A glutamate stands out on a helix of the target, an antibiotic biosynthesis monooxygenase from Microbacteriaceae, its charge set beside a largely nonpolar surface of helices, strands and loops. A 93-residue minibinder covers this site with its fifth, sixth and seventh strands. All structures are computed models, and the binding outcomes are predictions drawn from them rather than measurements.

Target sequence: MSIVVIATITPQDGKLPELTAAFEEATPLVQQEPGCEQYALYSDGSVIVTIERWASPEALEAHLAAPAVTALLARAGSLLAAAPEIRTIEALGFGDAVKGD

Starting binder: SISVDVSAELKNGIFRVYLKIGDVEDVREVTAKEPEVKVKLKSKNADIDVKIFVIEFESDGKIWYFVTVTIEVVDEKGKRLFFVVMLLMKAEN

Structure prediction before any mutation:
Amino acid sequence: MSIVVIATITPQDGKLPELTAAFEEATPLVQQEPGCEQYALYSDGSVIVTIERWASPEALEAHLAAPAVTALLARAGSLLAAAPEIRTIEALGFGDAVKGD
Amino acid sequence: SISVDVSAELKNGIFRVYLKIGDVEDVREVTAKEPEVKVKLKSKNADIDVKIFVIEFESDGKIWYFVTVTIEVVDEKGKRLFFVVMLLMKAEN
Repeated sequence: MSIVVIATITPQDGKLPELTAAFEEATPLVQQEPGCEQYALYSDGSVIVTIERWASPEALEAHLAAPAVTALLARAGSLLAAAPEIRTIEALGFGDAVKGD
Repeated sequence: SISVDVSAELKNGIFRVYLKIGDVEDVREVTAKEPEVKVKLKSKNADIDVKIFVIEFESDGKIWYFVTVTIEVVDEKGKRLFFVVMLLMKAEN
């Protein structure tokens, strides 16, 4: 069962550029992890939002302990205003496979 | 839907993690040296598997911890729900 993740990462005041750089370096490593079907980064100028898809709960669980995540936390953990907020949701599969999910 | 509430406190090197998953409550302890606990809980309508793990890291010269809790709920129809809660905690040094 695939899992969709929406994570919101809130930097301390003035730290969004540094947090963004940390995610830029981590993204290709995360995208190579087993079961990563999507890992996309977005921002509104205040927070970073990830939209992710993992092939299974087991793949997501492995990702949460993987070297790319632990390295990202070591570089960016002190830049955060709070712990990441994580939502796990299921794709409903409506419509076109490319334009939908 | 099922509610998930997770909190933790750190005292004397011990993370005490409070779990409330629907109507089930539990408390578990983990440490950075023994950083993973697996818990099986059962409610009337669901089986609940919980994994708690702690990641210690140094950032900006300070020691920090992420306490990550993954929760899988299998309801009586066999539908799987999966939740992740992360807590960020600073060591006192």

Each step mutates the reference, the best design so far, which changes only when a variant surpasses it.

## Step 1: Phe57 to Ala, Leu88 to Ala

The binder's Phe57 rests on the target's Leu73 and Gly77, and its Leu88 on Ala83. The variant is predicted to match the reference. Ala57 touches target Ala74 and Ala88 keeps Ala83, while binder Trp64 and Met86 take over Gly77 and Leu73, perhaps compensating for the lost bulk.

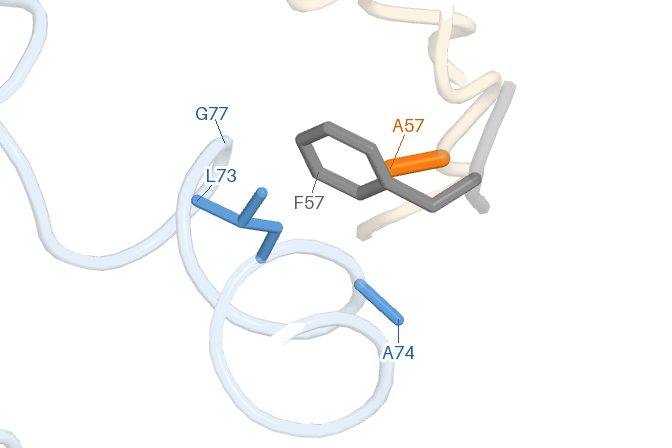
Phe57 to Ala beside target Leu73, Ala74 and Gly77, with the old side chain gray, the new orange and target residues blue. Dashes in these pictures mark polar contacts in a single prediction; the text goes by what most predictions agree on, which may be fewer bonds.

## Step 2: Arg80 to Lys, Met86 to Leu

On the binder's seventh strand, Arg80 contacts the target's Met1, and Met86 its Pro84 and Ile86. These mutations spare predicted affinity. Leu86 preserves methionine's nonpolar contacts, and Lys80 has no steady partner, suggesting that Met1 contributes little.

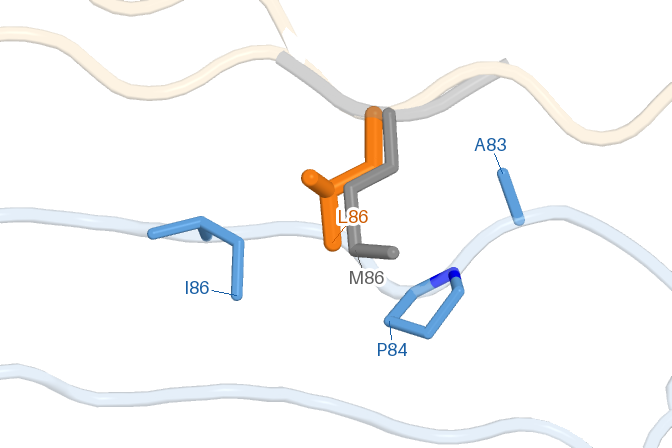
Met86 to Leu near target Ala83, Pro84 and Ile86.

## Step 3: Asp60 to Asn, Met86 to Ile

Asp60, in a binder loop, grazes the target's Ser78, while Met86 lies against Pro84 and Ile86. Carrying both mutations, the binder is probably weaker than the reference. Asn60 hydrogen-bonds to Ser78, but Ile86 disengages and the binder shifts. Isoleucine's branching near the backbone may fit poorly, though neither mutation is isolated.

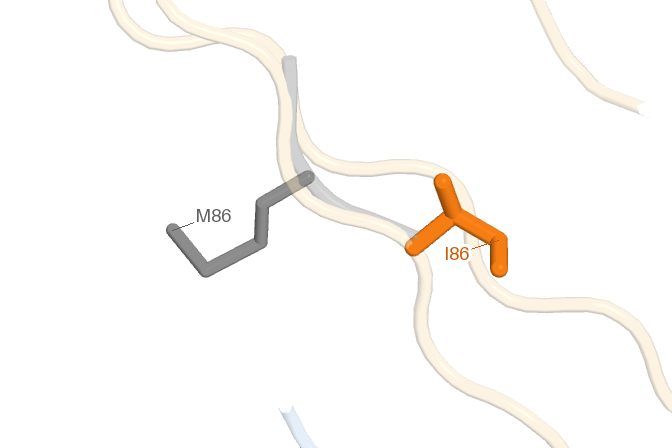
Met86 to Ile, with the old binder laid onto the new pose and no target residue near enough to draw.

## Step 4: Phe66 to Tyr

From the binder's sixth strand, Phe66 reaches the target's Leu73, Ala83 and Pro84. Modeled binding with tyrosine worsens sharply. Tyr66 retains only Leu73 and the binder shifts, plausibly because this nonpolar hollow offers the hydroxyl neither room nor a partner.

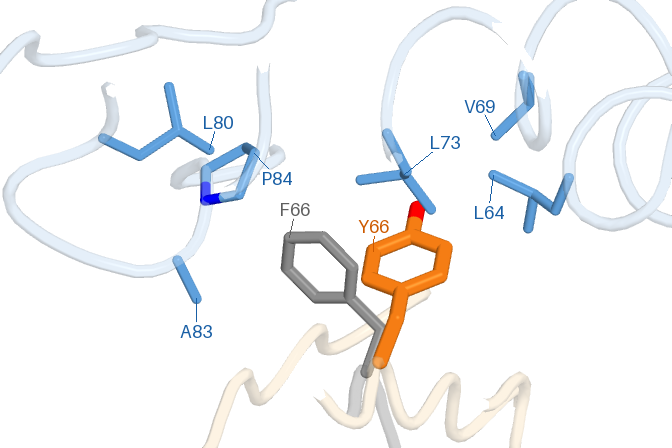
Phe66 to Tyr among target Leu64, Leu73, Ala83 and Pro84.

## Step 5: Phe82 to Val, Val84 to Leu

The binder's Phe82 covers the target's Ile3, Pro57 and Leu60, its backbone hydrogen-bonding to Thr88. Nearby, Val84 meets target Leu64 and Ile86. The variant is expected to stick worse than the reference. Leu84 keeps valine's partners, but Val82 loses Leu60, and binder Thr70 loses its hydrogen bond to target Glu61. Valine may underfill the space left by the ring.

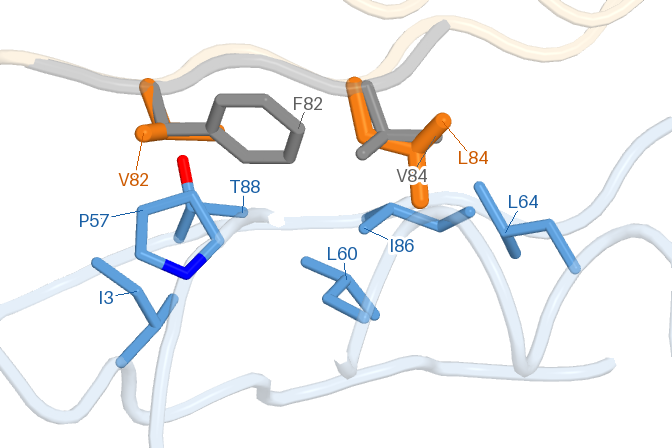
Phe82 to Val and Val84 to Leu near target Ile3, Pro57, Leu60, Leu64 and Ile86.

## Step 6: Phe82 to Val, Val84 to Met

The same binder pair, spanning the target's Ile3, Pro57, Leu60, Leu64 and Ile86, now receives methionine at 84. This variant underperforms the reference in the models. Met84 reaches Leu60, yet the bond to Glu61 again disappears. The shared Val82 is a plausible cause, but so is enlarging position 84.

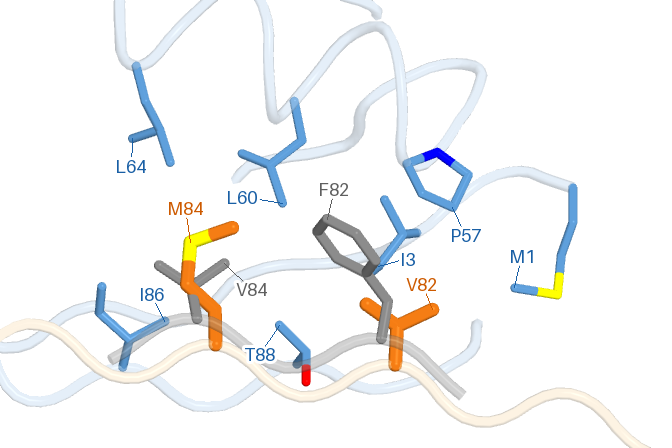
Phe82 to Val and Val84 to Met near target Ile3, Leu60, Leu64 and Ile86.

## Step 7: Arg80 to Tyr, Phe82 to Leu

The binder's Arg80 touches the target's Met1, beside Phe82 on Ile3, Pro57 and Leu60. The mutations leave computed affinity about unchanged. Leu82 contacts Ile3 and Thr88 and keeps the backbone bond, while Tyr80 covers Met1 and Pro57. A ring at 82 thus seems dispensable, at least with this neighbor.

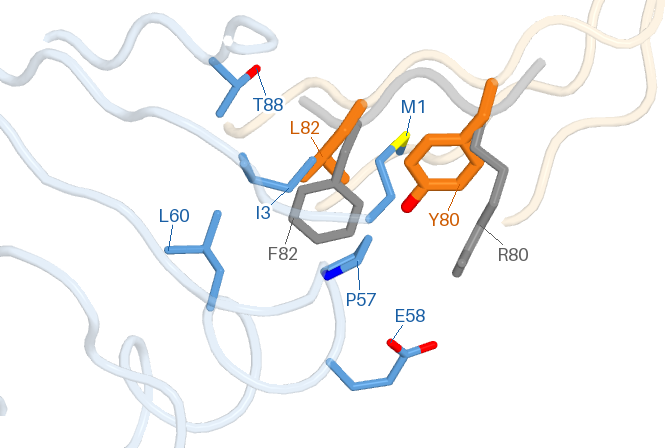
Arg80 to Tyr and Phe82 to Leu near target Met1, Ile3, Pro57 and Thr88.

## Step 8: Met86 to Gln

The binder's Met86 leans on the target's Pro84 and Ile86. Carrying glutamine, the binder is probably stronger, and it becomes the reference. Gln86 retains only Ile86, so the contacts do not explain the gain. A similarly long but polar side chain may suit a partly exposed position.

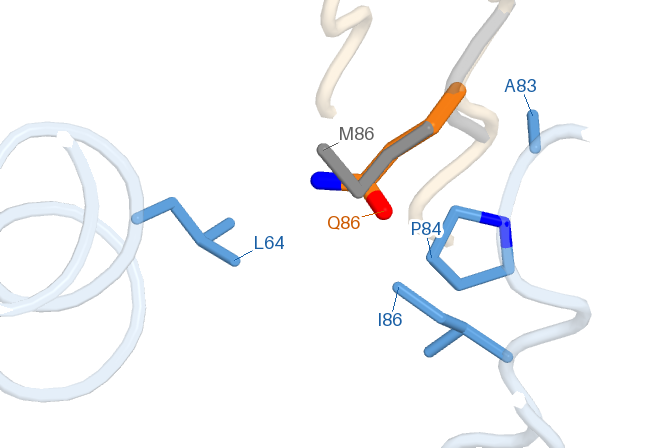
Met86 to Gln near target Ala83, Pro84 and Ile86.

## Step 9: Phe57 to Tyr, Thr70 to Lys

In the new reference, Phe57 lies along the target's Leu73, Ala74 and Gly77, and Thr70 hydrogen-bonds to Glu61. Predicted binding worsens greatly. The binder docks differently, with Tyr57 at target Ile3 and Glu90, and Lys70 at Ala83, forming no salt bridge with Glu61. Either added polar group might disfavor the original arrangement.

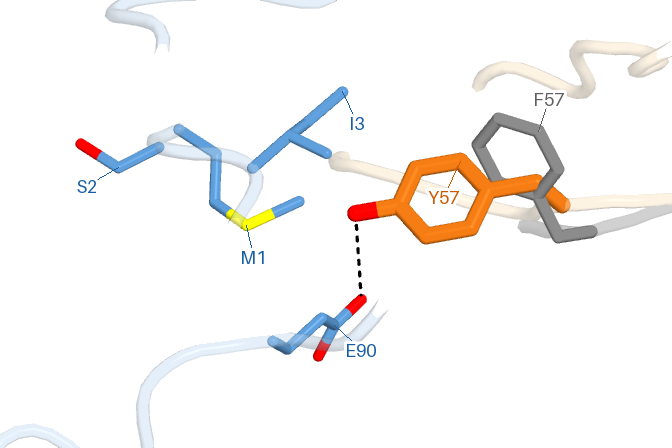
Phe57 to Tyr near target Ile3 and Glu90, with the old binder laid onto the new pose.

## Step 10: Ser59 to Tyr, Arg80 to Met

The binder's Ser59 hydrogen-bonds to the backbone and side chain of the target's Ser78, whereas Arg80 only skims Met1 and its surroundings. The variant is expected to stick far worse, and the modeling yields no reliable placement. Since position 80 has tolerated other substitutions, the likelier cause is a bulky ring where serine nestles against the helix end.

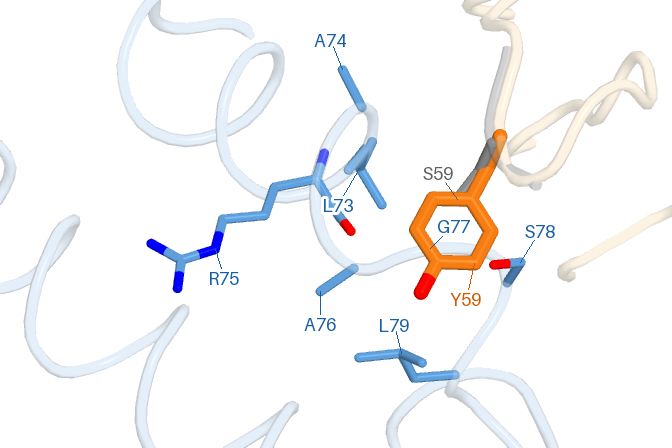
Ser59 to Tyr near target Ala74, Gly77 and Ser78, with the variant laid onto the earlier design's pose.

## Step 11: Gln86 to Lys, Leu88 to Phe

The binder's Gln86 contacts the target's Ile86, and Leu88 the loop residues Leu80 and Ala83. This variant falls far short of the reference in predicted binding. Lys86 adds Pro84, but Phe88 loses Leu80, and binder Ile55 leaves target Thr70 and Leu73. Either a charge on nonpolar ground or an oversized ring could be responsible.

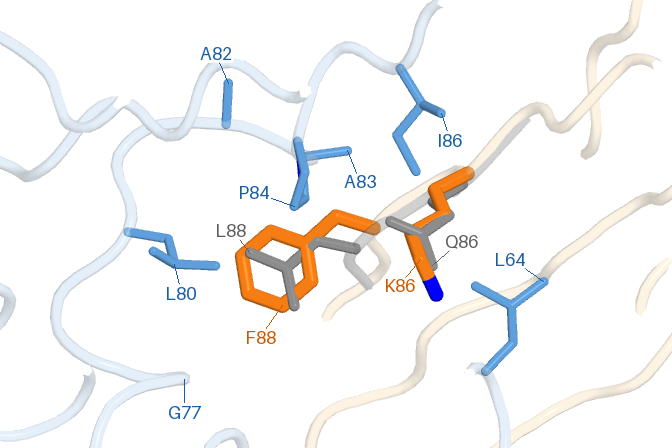
Gln86 to Lys and Leu88 to Phe near target Leu80, Ala83, Pro84 and Ile86.

## Step 12: Phe82 to Tyr

The binder's Phe82 sits over the target's Ile3, Pro57 and Leu60. The mutation spares modeled affinity, so the reference stands. Tyr82 keeps these partners and adds Thr88, while binder Thr70 loses its bond to Glu61. This site apparently has room for a hydroxyl.

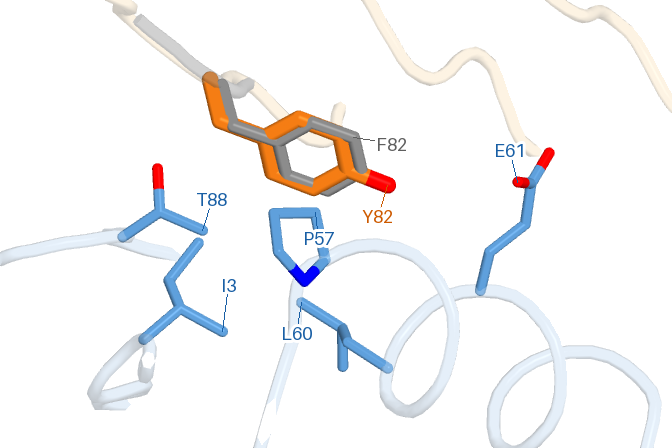
Phe82 to Tyr near target Ile3, Pro57, Leu60 and Thr88.

## Step 13: Phe66 to Met, Phe82 to Tyr

The binder's Phe66 touches the target's Leu73 and Pro84, and Phe82 its Ile3, Pro57 and Leu60. Carrying both mutations, the binder is probably stronger and replaces the reference. Met66 keeps both partners, while Tyr82 gives up Leu60. As Tyr82 alone is neutral, the gain points to Met66, at least in this pairing; its flexible chain may fit the hollow better.

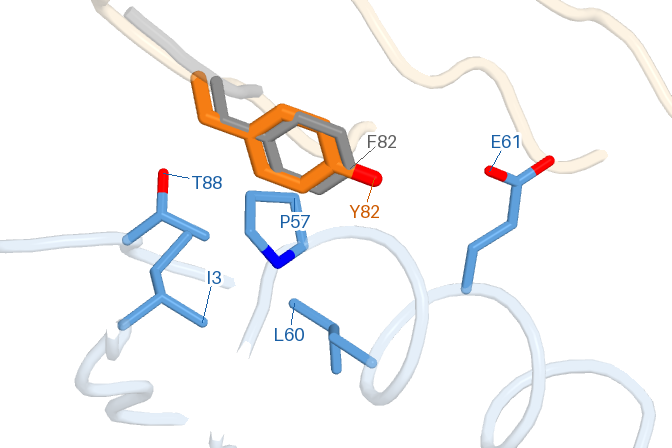
Phe82 to Tyr near target Ile3, Pro57, Leu60 and Glu61.

## Step 14: Ser59 to Asn, Leu87 to Trp

The binder's Ser59 hydrogen-bonds to the target's Ala74 and Ser78 and presses against Gly77, while Leu87 brushes Ala83. Computed binding worsens. Trp87 remains marginal, and Asn59 trades the backbone bond with Ser78 for one with Arg75 and leaves Gly77. Asparagine may be too large here, although tryptophan could contribute.

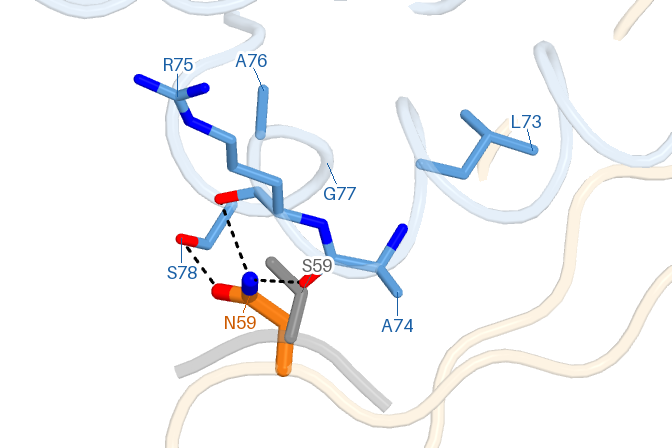
Ser59 to Asn near target Ala74, Arg75, Gly77 and Ser78.

## Step 15: Phe57 to Lys, Leu88 to Ile

The binder's Phe57 covers the target's Leu73 and Gly77, and Leu88 its Leu80 and Ala83. The variant is expected to stick far worse than the reference. Lys57 lies along target Thr70, Leu73 and Ala74, Ile88 loses Leu80, and binder Ser59 loses its bonds to Ser78. Since alanine is tolerated at both positions in step 1, the added charge or altered branching seems more harmful than lost bulk.

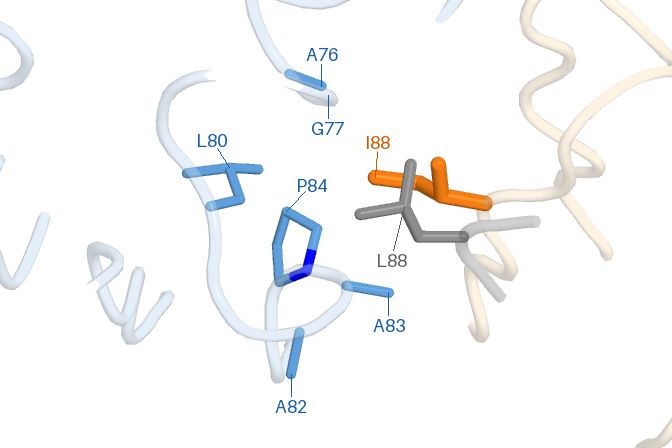
Leu88 to Ile near target Leu80, Ala83 and Pro84.

## Step 16: Phe53 to Arg, Thr70 to Phe

The binder's Phe53 rests on the target's Leu64, and Thr70 scarcely reaches Glu61. The variant outperforms the reference in the models and is adopted. Phe70 lies against Glu61 and Leu64, while Arg53 hydrogen-bonds to the Glu61 backbone and contacts Ala65. The pair seems to keep Leu64 under a ring while adding a polar link, though their contributions cannot be separated.

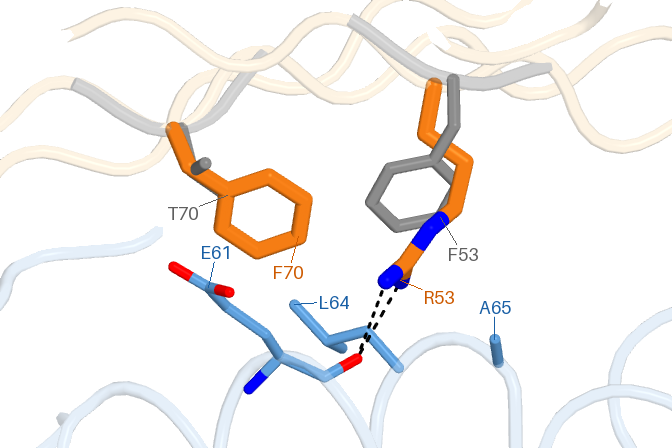
Phe53 to Arg and Thr70 to Phe near target Glu61, Leu64 and Ala65.

## What the predictions favor

The best design overall carries Arg53, Met66, Phe70, Tyr82 and Gln86, and is predicted to bind far better than the start, with a confidently modeled interface.

Final binder: SISVDVSAELKNGIFRVYLKIGDVEDVREVTAKEPEVKVKLKSKNADIDVKIRVIEFESDGKIWYMVTVFIEVVDEKGKRLYFVVQLLMKAEN

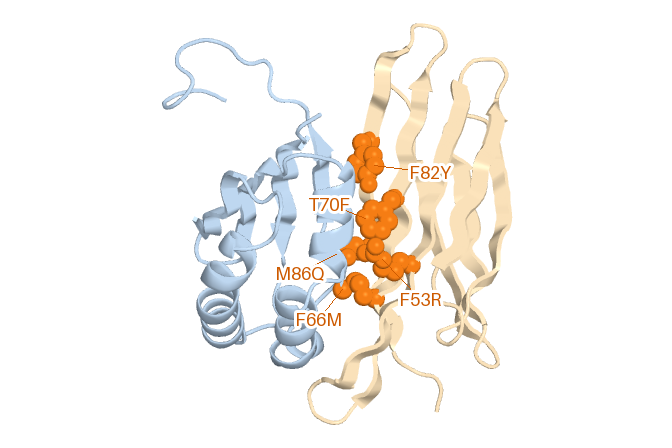
The final complex, with the target pale blue, the binder pale orange and the mutated side chains as orange spheres.

The predictions favor surrounding the target's Glu61 with polar partners, here a salt bridge from binder Lys51 and hydrogen bonds from Arg53 and Tyr82, while Phe70 covers neighboring Leu64. At the helix end around target Ser78, they favor a small hydrogen-bonding serine at binder position 59, with nonpolar Phe57 alongside. Position 66 suits a flexible nonpolar chain against target Pro84, and position 82 a sizable side chain over Ile3, its backbone bonded to Thr88. Binder Val84 and Gln86 meet target Ile86, Leu88 covers Leu80 and Ala83, and position 80 is permissive.

Tyrosine at 66 is the clearest thing to avoid. On the weaker evidence of paired mutations, the predictions also disfavor larger residues at 59, tyrosine or lysine at 57, lysine at 70, valine at 82 with an enlarged 84, isoleucine or lysine at 86, and phenylalanine or isoleucine at 88.